# Substitutions in a minibinder against HypA

The target is HypA from Clostridiaceae, a nickel metallochaperone involved in hydrogenase maturation. Its site combines an exposed strand, a neighboring helix and a largely nonpolar loop. A 74-residue minibinder pairs its second strand with that target strand and sets two helices near the loop.

Target sequence: MHDSFLMQNISKGINEVCRKNNLKKVTLIDISVGFSSHITEKNLLEHLVDLNSEVVDENTQVKVNYEDMPELMAVIKKVEGEKR

Starting binder: VLDGLRSYARKDRRGRVTVLYIVLAPELVRLYRLARRDPSAFSDEERARIERDYRRILRFIRRVEREAERELAQ

Predicted structure:
Amino acid sequence: MHDSFLMQNISKGINEVCRKNNLKKVTLIDISVGFSSHITEKNLLEHLVDLNSEVVDENTQVKVNYEDMPELMAVIKKVEGEKR
Amino acid sequence: VLDGLRSYARKDRRGRVTVLYIVLAPELVRLYRLARRDPSAFSDEERARIERDYRRILRFIRRVEREAERELAQ
Repeated sequence: MHDSFLMQNISKGINEVCRKNNLKKVTLIDISVGFSSHITEKNLLEHLVDLNSEVVDENTQVKVNYEDMPELMAVIKKVEGEKR
Repeated sequence: VLDGLRSYARKDRRGRVTVLYIVLAPELVRLYRLARRDPSAFSDEERARIERDYRRILRFIRRVEREAERELAQ
């Protein structure tokens, strides 16, 4: 339940990064979430392919790190991509 | 989002862009601001929890910023 809300915020964050940096394709996403999160590398990639289809595809590398942080928090530590 | 989307962008020779760290805690920031604007909307226990979580976010942001600065410095 909370993870779907956080997933939407991650998707919005990725879109903002791509817009600000004129990225046409995202090759790596590295994020940190709390130990209580149900976000995994697989389910995050599946959602981002759906929600951010213009820049994310099945070949995008996704790394998820679990750290001591609040439940509704995520940190996108790194986004790598290619400019338009 | 935190009090602003913080990012550092670096372009390599191949035109790849690396953007370092973005903190996403919009619901916690919203609750913190609401608790300060209208304290009567929250119990004393709820306000204490919100304040504690907000301080945890700030500490985490500082750590991530230091890590990003080291990575950018090579």

All structures and effects on binding here are computed, not measured. Residues belong to the binder unless marked as the target's.

## 1. What does F60->V do to the starting design?

It is expected to enhance affinity and is kept in the working design. On the second helix, F60 lies against target E67, M69, M73 and V75. Valine retains only the two methionines, while R56 gains a hydrogen bond to the target M69 backbone. A compact nonpolar side chain may let the helix settle better.

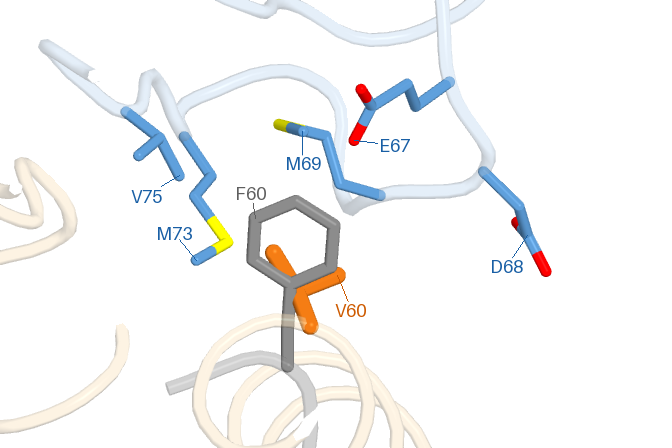
F60->V, with the old side chain gray, the new one orange, and target E67, D68, M69, M73 and V75 blue. Each close-up shows one of several predicted models, with close polar atoms joined by dashes; the discussion ignores those that don't recur across predictions.

## 2. How does R59->Y compare?

Predicted affinity is about the same, so R59 stays. Tyrosine gives up this helix position's salt bridge to target D68, while I22 gains contact with target I76. The bridge appears dispensable.

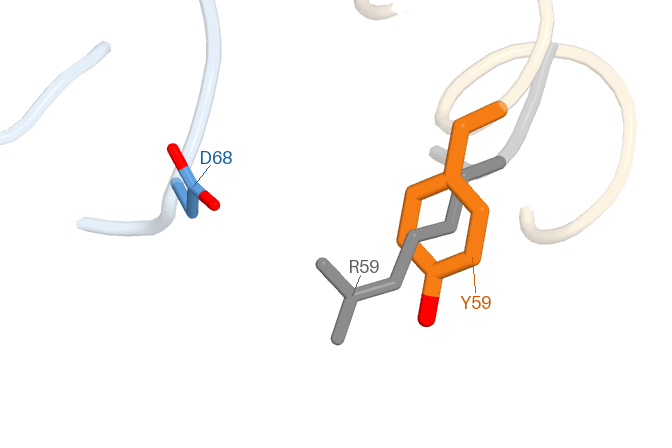
R59->Y beside target D68.

## 3. What happens with V60->K?

The modelled interaction gets weaker, and valine remains. Lysine forms a salt bridge with target E67 but leaves target M69. R63 loses its own bridge to target E67, and R56 its hydrogen bond to target M69, suggesting that a long, charged side chain here disturbs its neighbors.

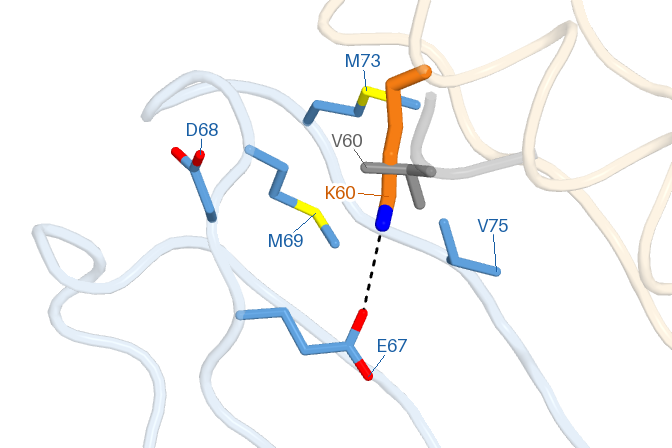
V60->K near target E67, M69 and M73.

## 4. What is the effect of I57->M?

A large gain in affinity is predicted, and M57 joins the working design. Isoleucine on the second helix touches target P70 and M73; methionine keeps only the latter, while E27 gains contacts with target F5 and L72. A flexible, unbranched chain may fit the target loop better, though the contacts hardly explain so large an effect.

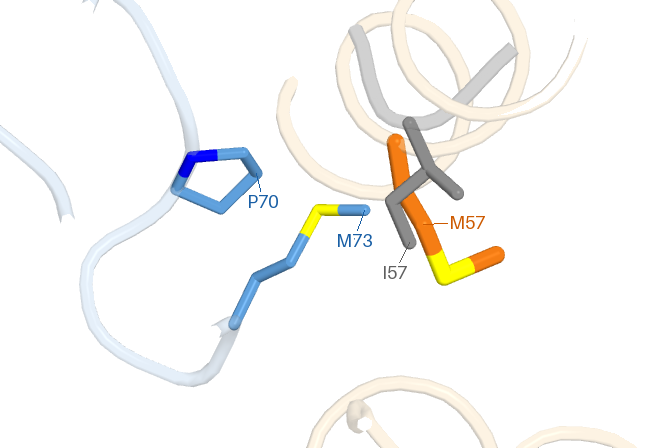
I57->M with target P70 and M73.

## 5. How does L20->W + L24->A fare?

This pair is expected to reduce affinity and is dropped. Both sit on the second strand. Tryptophan only grazes target K78, where leucine rested, and alanine loses L24's hold on target N9, I10, A74 and I76. Lost nonpolar packing is a plausible cause, but neither substitution is tested alone.

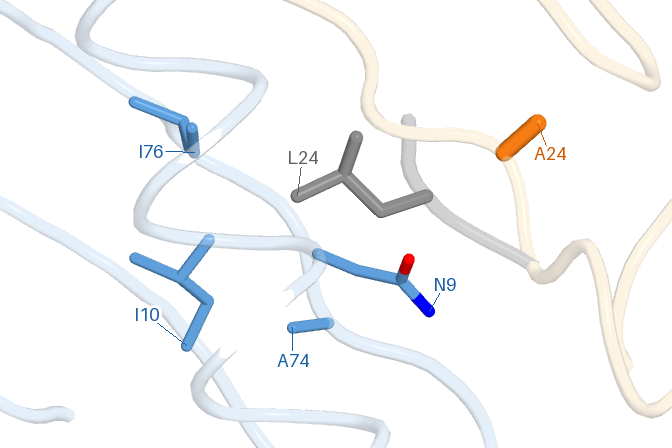
L24->A with target N9, I10, A74 and I76.

## 6. What about K11->Y?

The modelled interaction is essentially unchanged, so K11 stays. On the first strand, tyrosine still touches target K83, removes a pairing of positive charges and hydrogen-bonds to target N21. The contacts do not explain why this brings no benefit.

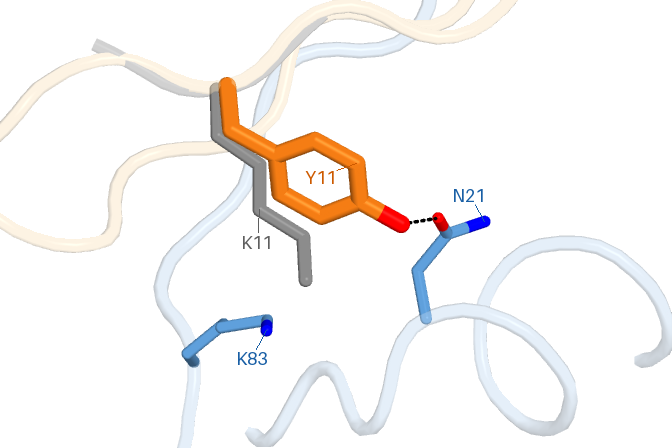
K11->Y near target N21 and K83.

## 7. What follows from L5->W + Y21->I?

The modelled interaction gets stronger, and both are carried forward. Loop residue 5 loses contact with target E16. Strand residue 21 keeps its backbone hydrogen bond to target K77 but loses its packing there and its bond to target I76. The benefit may be indirect, since binder E67 and E71 gain salt bridges to target K77 and K78, respectively.

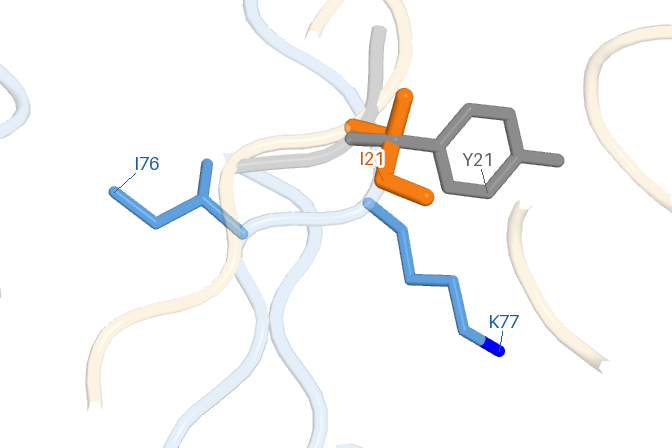
Y21->I beside target I76 and K77.

## 8. How does V23->E + E67->K turn out?

Predicted affinity falls sharply, and neither is kept. Strand residue 23 only brushes the target before and after, but now brings a charge near nonpolar target A74. Reversing the charge at helix position 67 removes its bridge to target K77, and E71's bridge to target K78 also goes. Either substitution could be responsible.

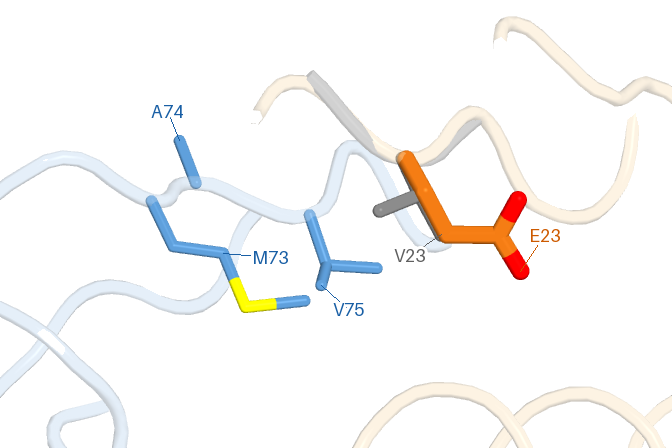
V23->E near target M73, A74 and V75.

## 9. What does R6->D + D53->F change?

It is expected to reduce affinity greatly and is set aside. Loop residue 6 leaves target E16, perhaps through charge repulsion, and the bulky phenylalanine on the second helix makes less contact with target P70 than aspartate did. Strand pairing also suffers, as I21 loses its backbone bond to target K77.

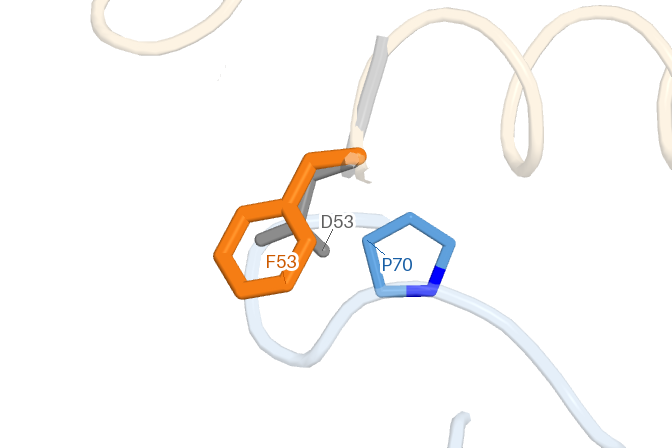
D53->F beside target P70.

## 10. Where does Y8->D + A25->S lead?

The result is a weaker modelled interaction, so the working design stands. First-strand residue 8 trades packing and a hydrogen bond with target K20 for a salt bridge. Loop residue 25 still touches target M73, although a hydroxyl may suit that nonpolar neighbor less well. Their effects cannot be separated.

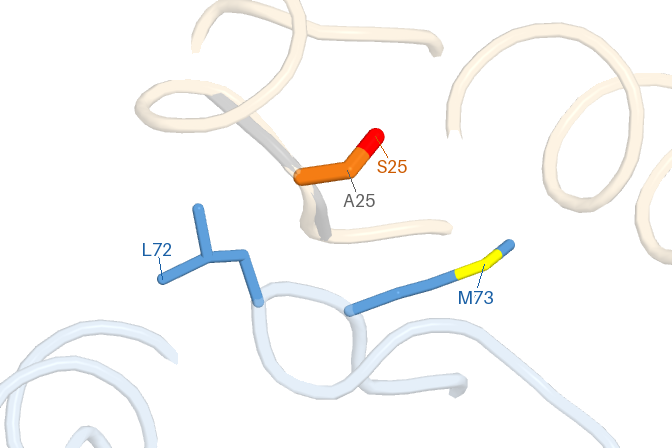
A25->S with target L72 and M73.

## 11. What comes of T18->N?

The modelled interaction gets much weaker, and T18 is retained. Threonine rests against target K78 and E80, whereas asparagine scarcely reaches the target strand. L20, L24 and E27 also lose contacts, though R16 gains a bridge to target E80. Threonine's branched side chain favors strands and may steady the pairing.

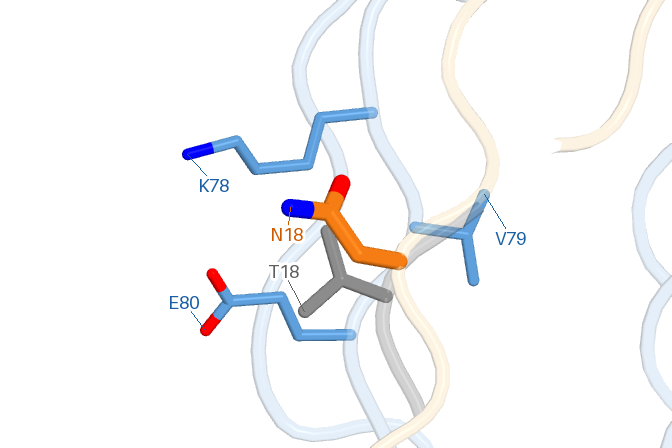
T18->N along target K78, V79 and E80.

## 12. How does Y8->Q + I22->M perform?

Lower affinity is predicted, and the pair is discarded. Glutamine loses Y8's contacts with target K20, while methionine on the second strand extends its packing from target V17 to G13 and I76. Both designs replacing Y8 fare worse, hinting that its ring matters, but each includes another substitution.

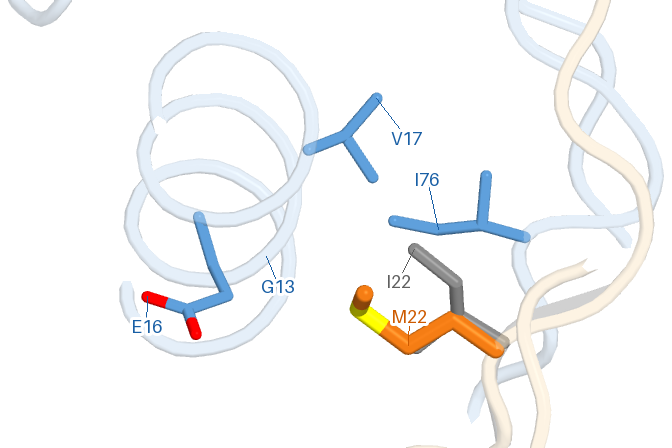
I22->M among target G13, E16, V17 and I76.

## 13. What happens with K11->E + I21->G?

Together they are expected to enhance affinity, and both enter the working design. K11 has no stable target contact at this stage, whereas glutamate forms a salt bridge with target K83. Glycine preserves the backbone bond to target K77, though binder E67 loses its bridge there. The new charge pair is a plausible contributor, but is not isolated.

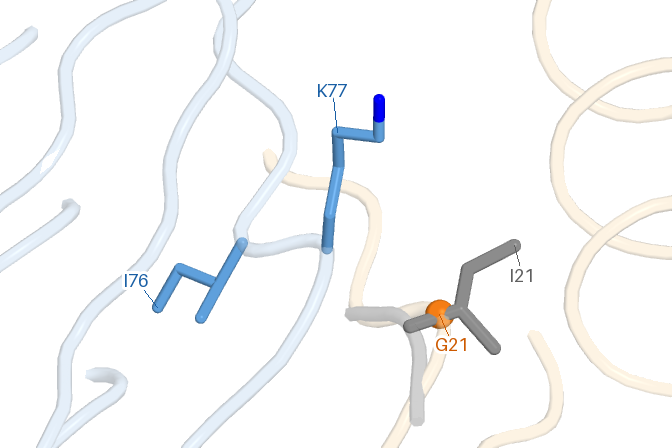
I21->G beside target I76 and K77.

## 14. How does L24->F + L31->F compare?

The modelled interaction is far weaker, so both leucines stay. F24 touches target G13 in place of target I10, and F31 on the first helix makes fuller contact with target L72. The ring at position 24 may fit poorly between the target's helix and strand.

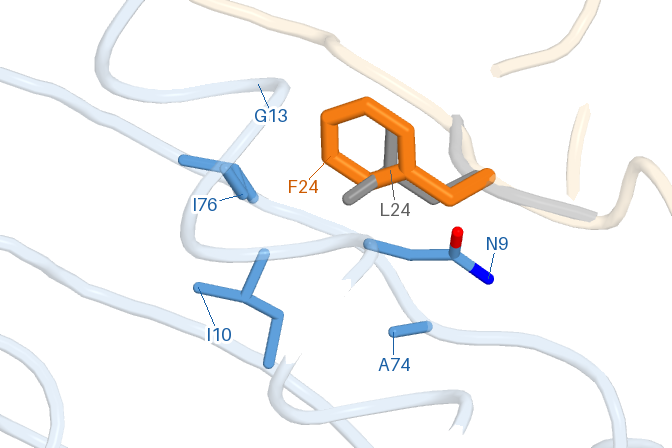
L24->F among target N9, I10, G13, A74 and I76.

## 15. What is the effect of V60->Y + R63->N?

Affinity is expected to drop, and neither is adopted. Tyrosine adds contacts with target V75 and K77 and hydrogen-bonds to target E67, but asparagine loses R63's salt bridge to that glutamate. This fits a preference for a small residue at position 60, though the lost bridge could also explain it.

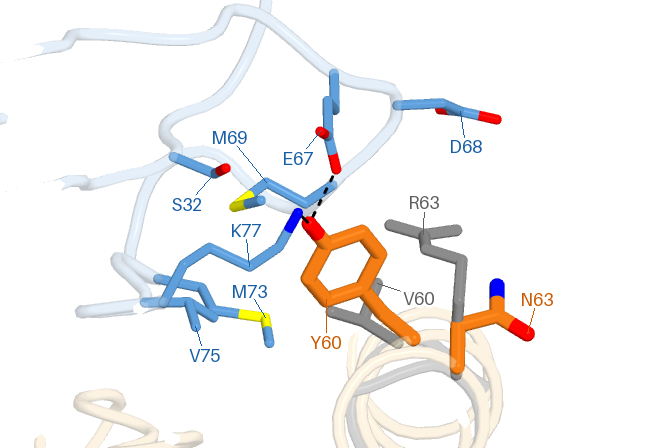
V60->Y + R63->N near target E67, M69, M73, V75 and K77.

## 16. What about R16->Y + L20->K?

The modelled interaction weakens, leaving the working design as it is. On the second strand, tyrosine gains a hydrogen bond to target E82. Lysine touches target K78 as leucine did, but E71 loses its bridge there. Placing like charges together may be the cost.

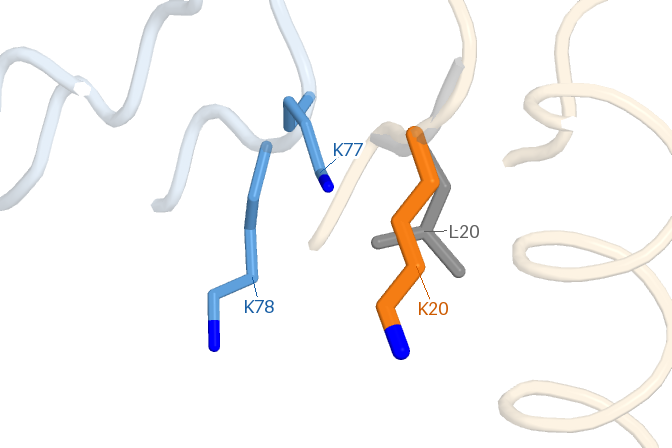
L20->K beside target K77 and K78.

## 17. What does L24->F do alone?

It is expected to reduce affinity greatly and is not kept. Contact again shifts from target I10 to target G13, and P26 loses target N9. This substitution is therefore sufficient for a large predicted loss without L31->F, probably because a rigid ring cannot fit where leucine does.

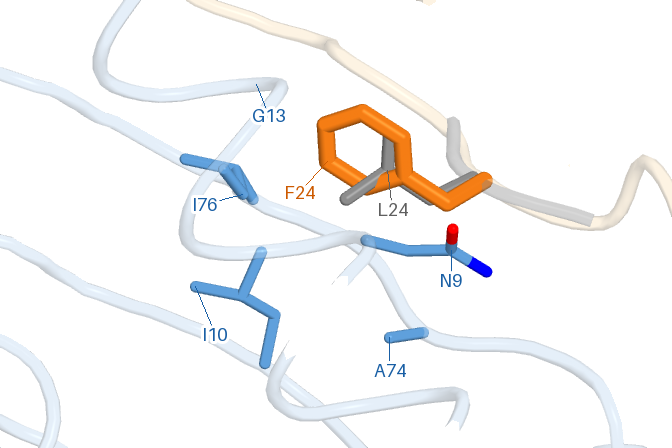
L24->F with target N9, I10, G13, A74 and I76.

## Which design ranks highest, and what does HypA want?

Design 13 ranks highest, with a far stronger modelled interaction than the start. It differs by L5->W + K11->E + Y21->G + I57->M + F60->V.

Final binder: VLDGWRSYAREDRRGRVTVLGIVLAPELVRLYRLARRDPSAFSDEERARIERDYRRMLRVIRRVEREAERELAQ

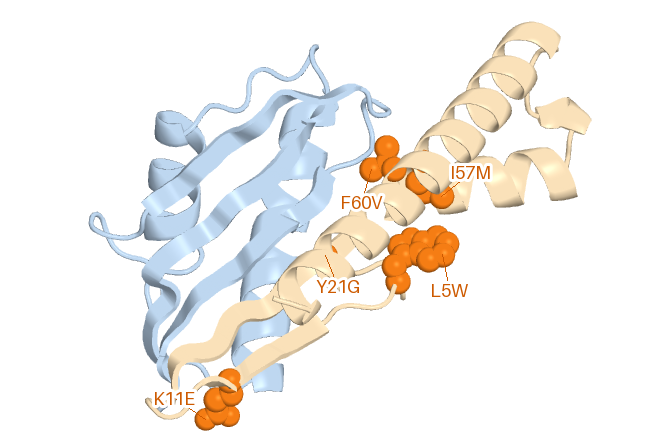
The final complex, with the target pale blue, the binder pale orange and side chains that differ from the start as orange spheres.

The predictions favor a binder strand, residues 15 to 24, paired through its backbone with the target stretch from A74 to K83. Along it they favor threonine at 18, nonpolar side chains at 17, 19 and 22 facing the target helix, and leucine at 24 against target I10 and I76. Position 21 can pair without a side chain.

On the second helix, they favor flexible methionine at 57 against target M73 and compact valine at 60 against target M69 and M73. Complementary charges border this core: E11, R56, R63 and E71 meet target K83, D68, E67 and K78, respectively, though no design isolates any one of these bridges.

The clearest things to avoid, as modelled, are phenylalanine at 24, asparagine at 18, and lysine or phenylalanine at 60. Paired substitutions also caution against shrinking L24, replacing Y8, or putting lysine at 20 or glutamate at 23. Across these designs, fit appears to matter more than additional contacts.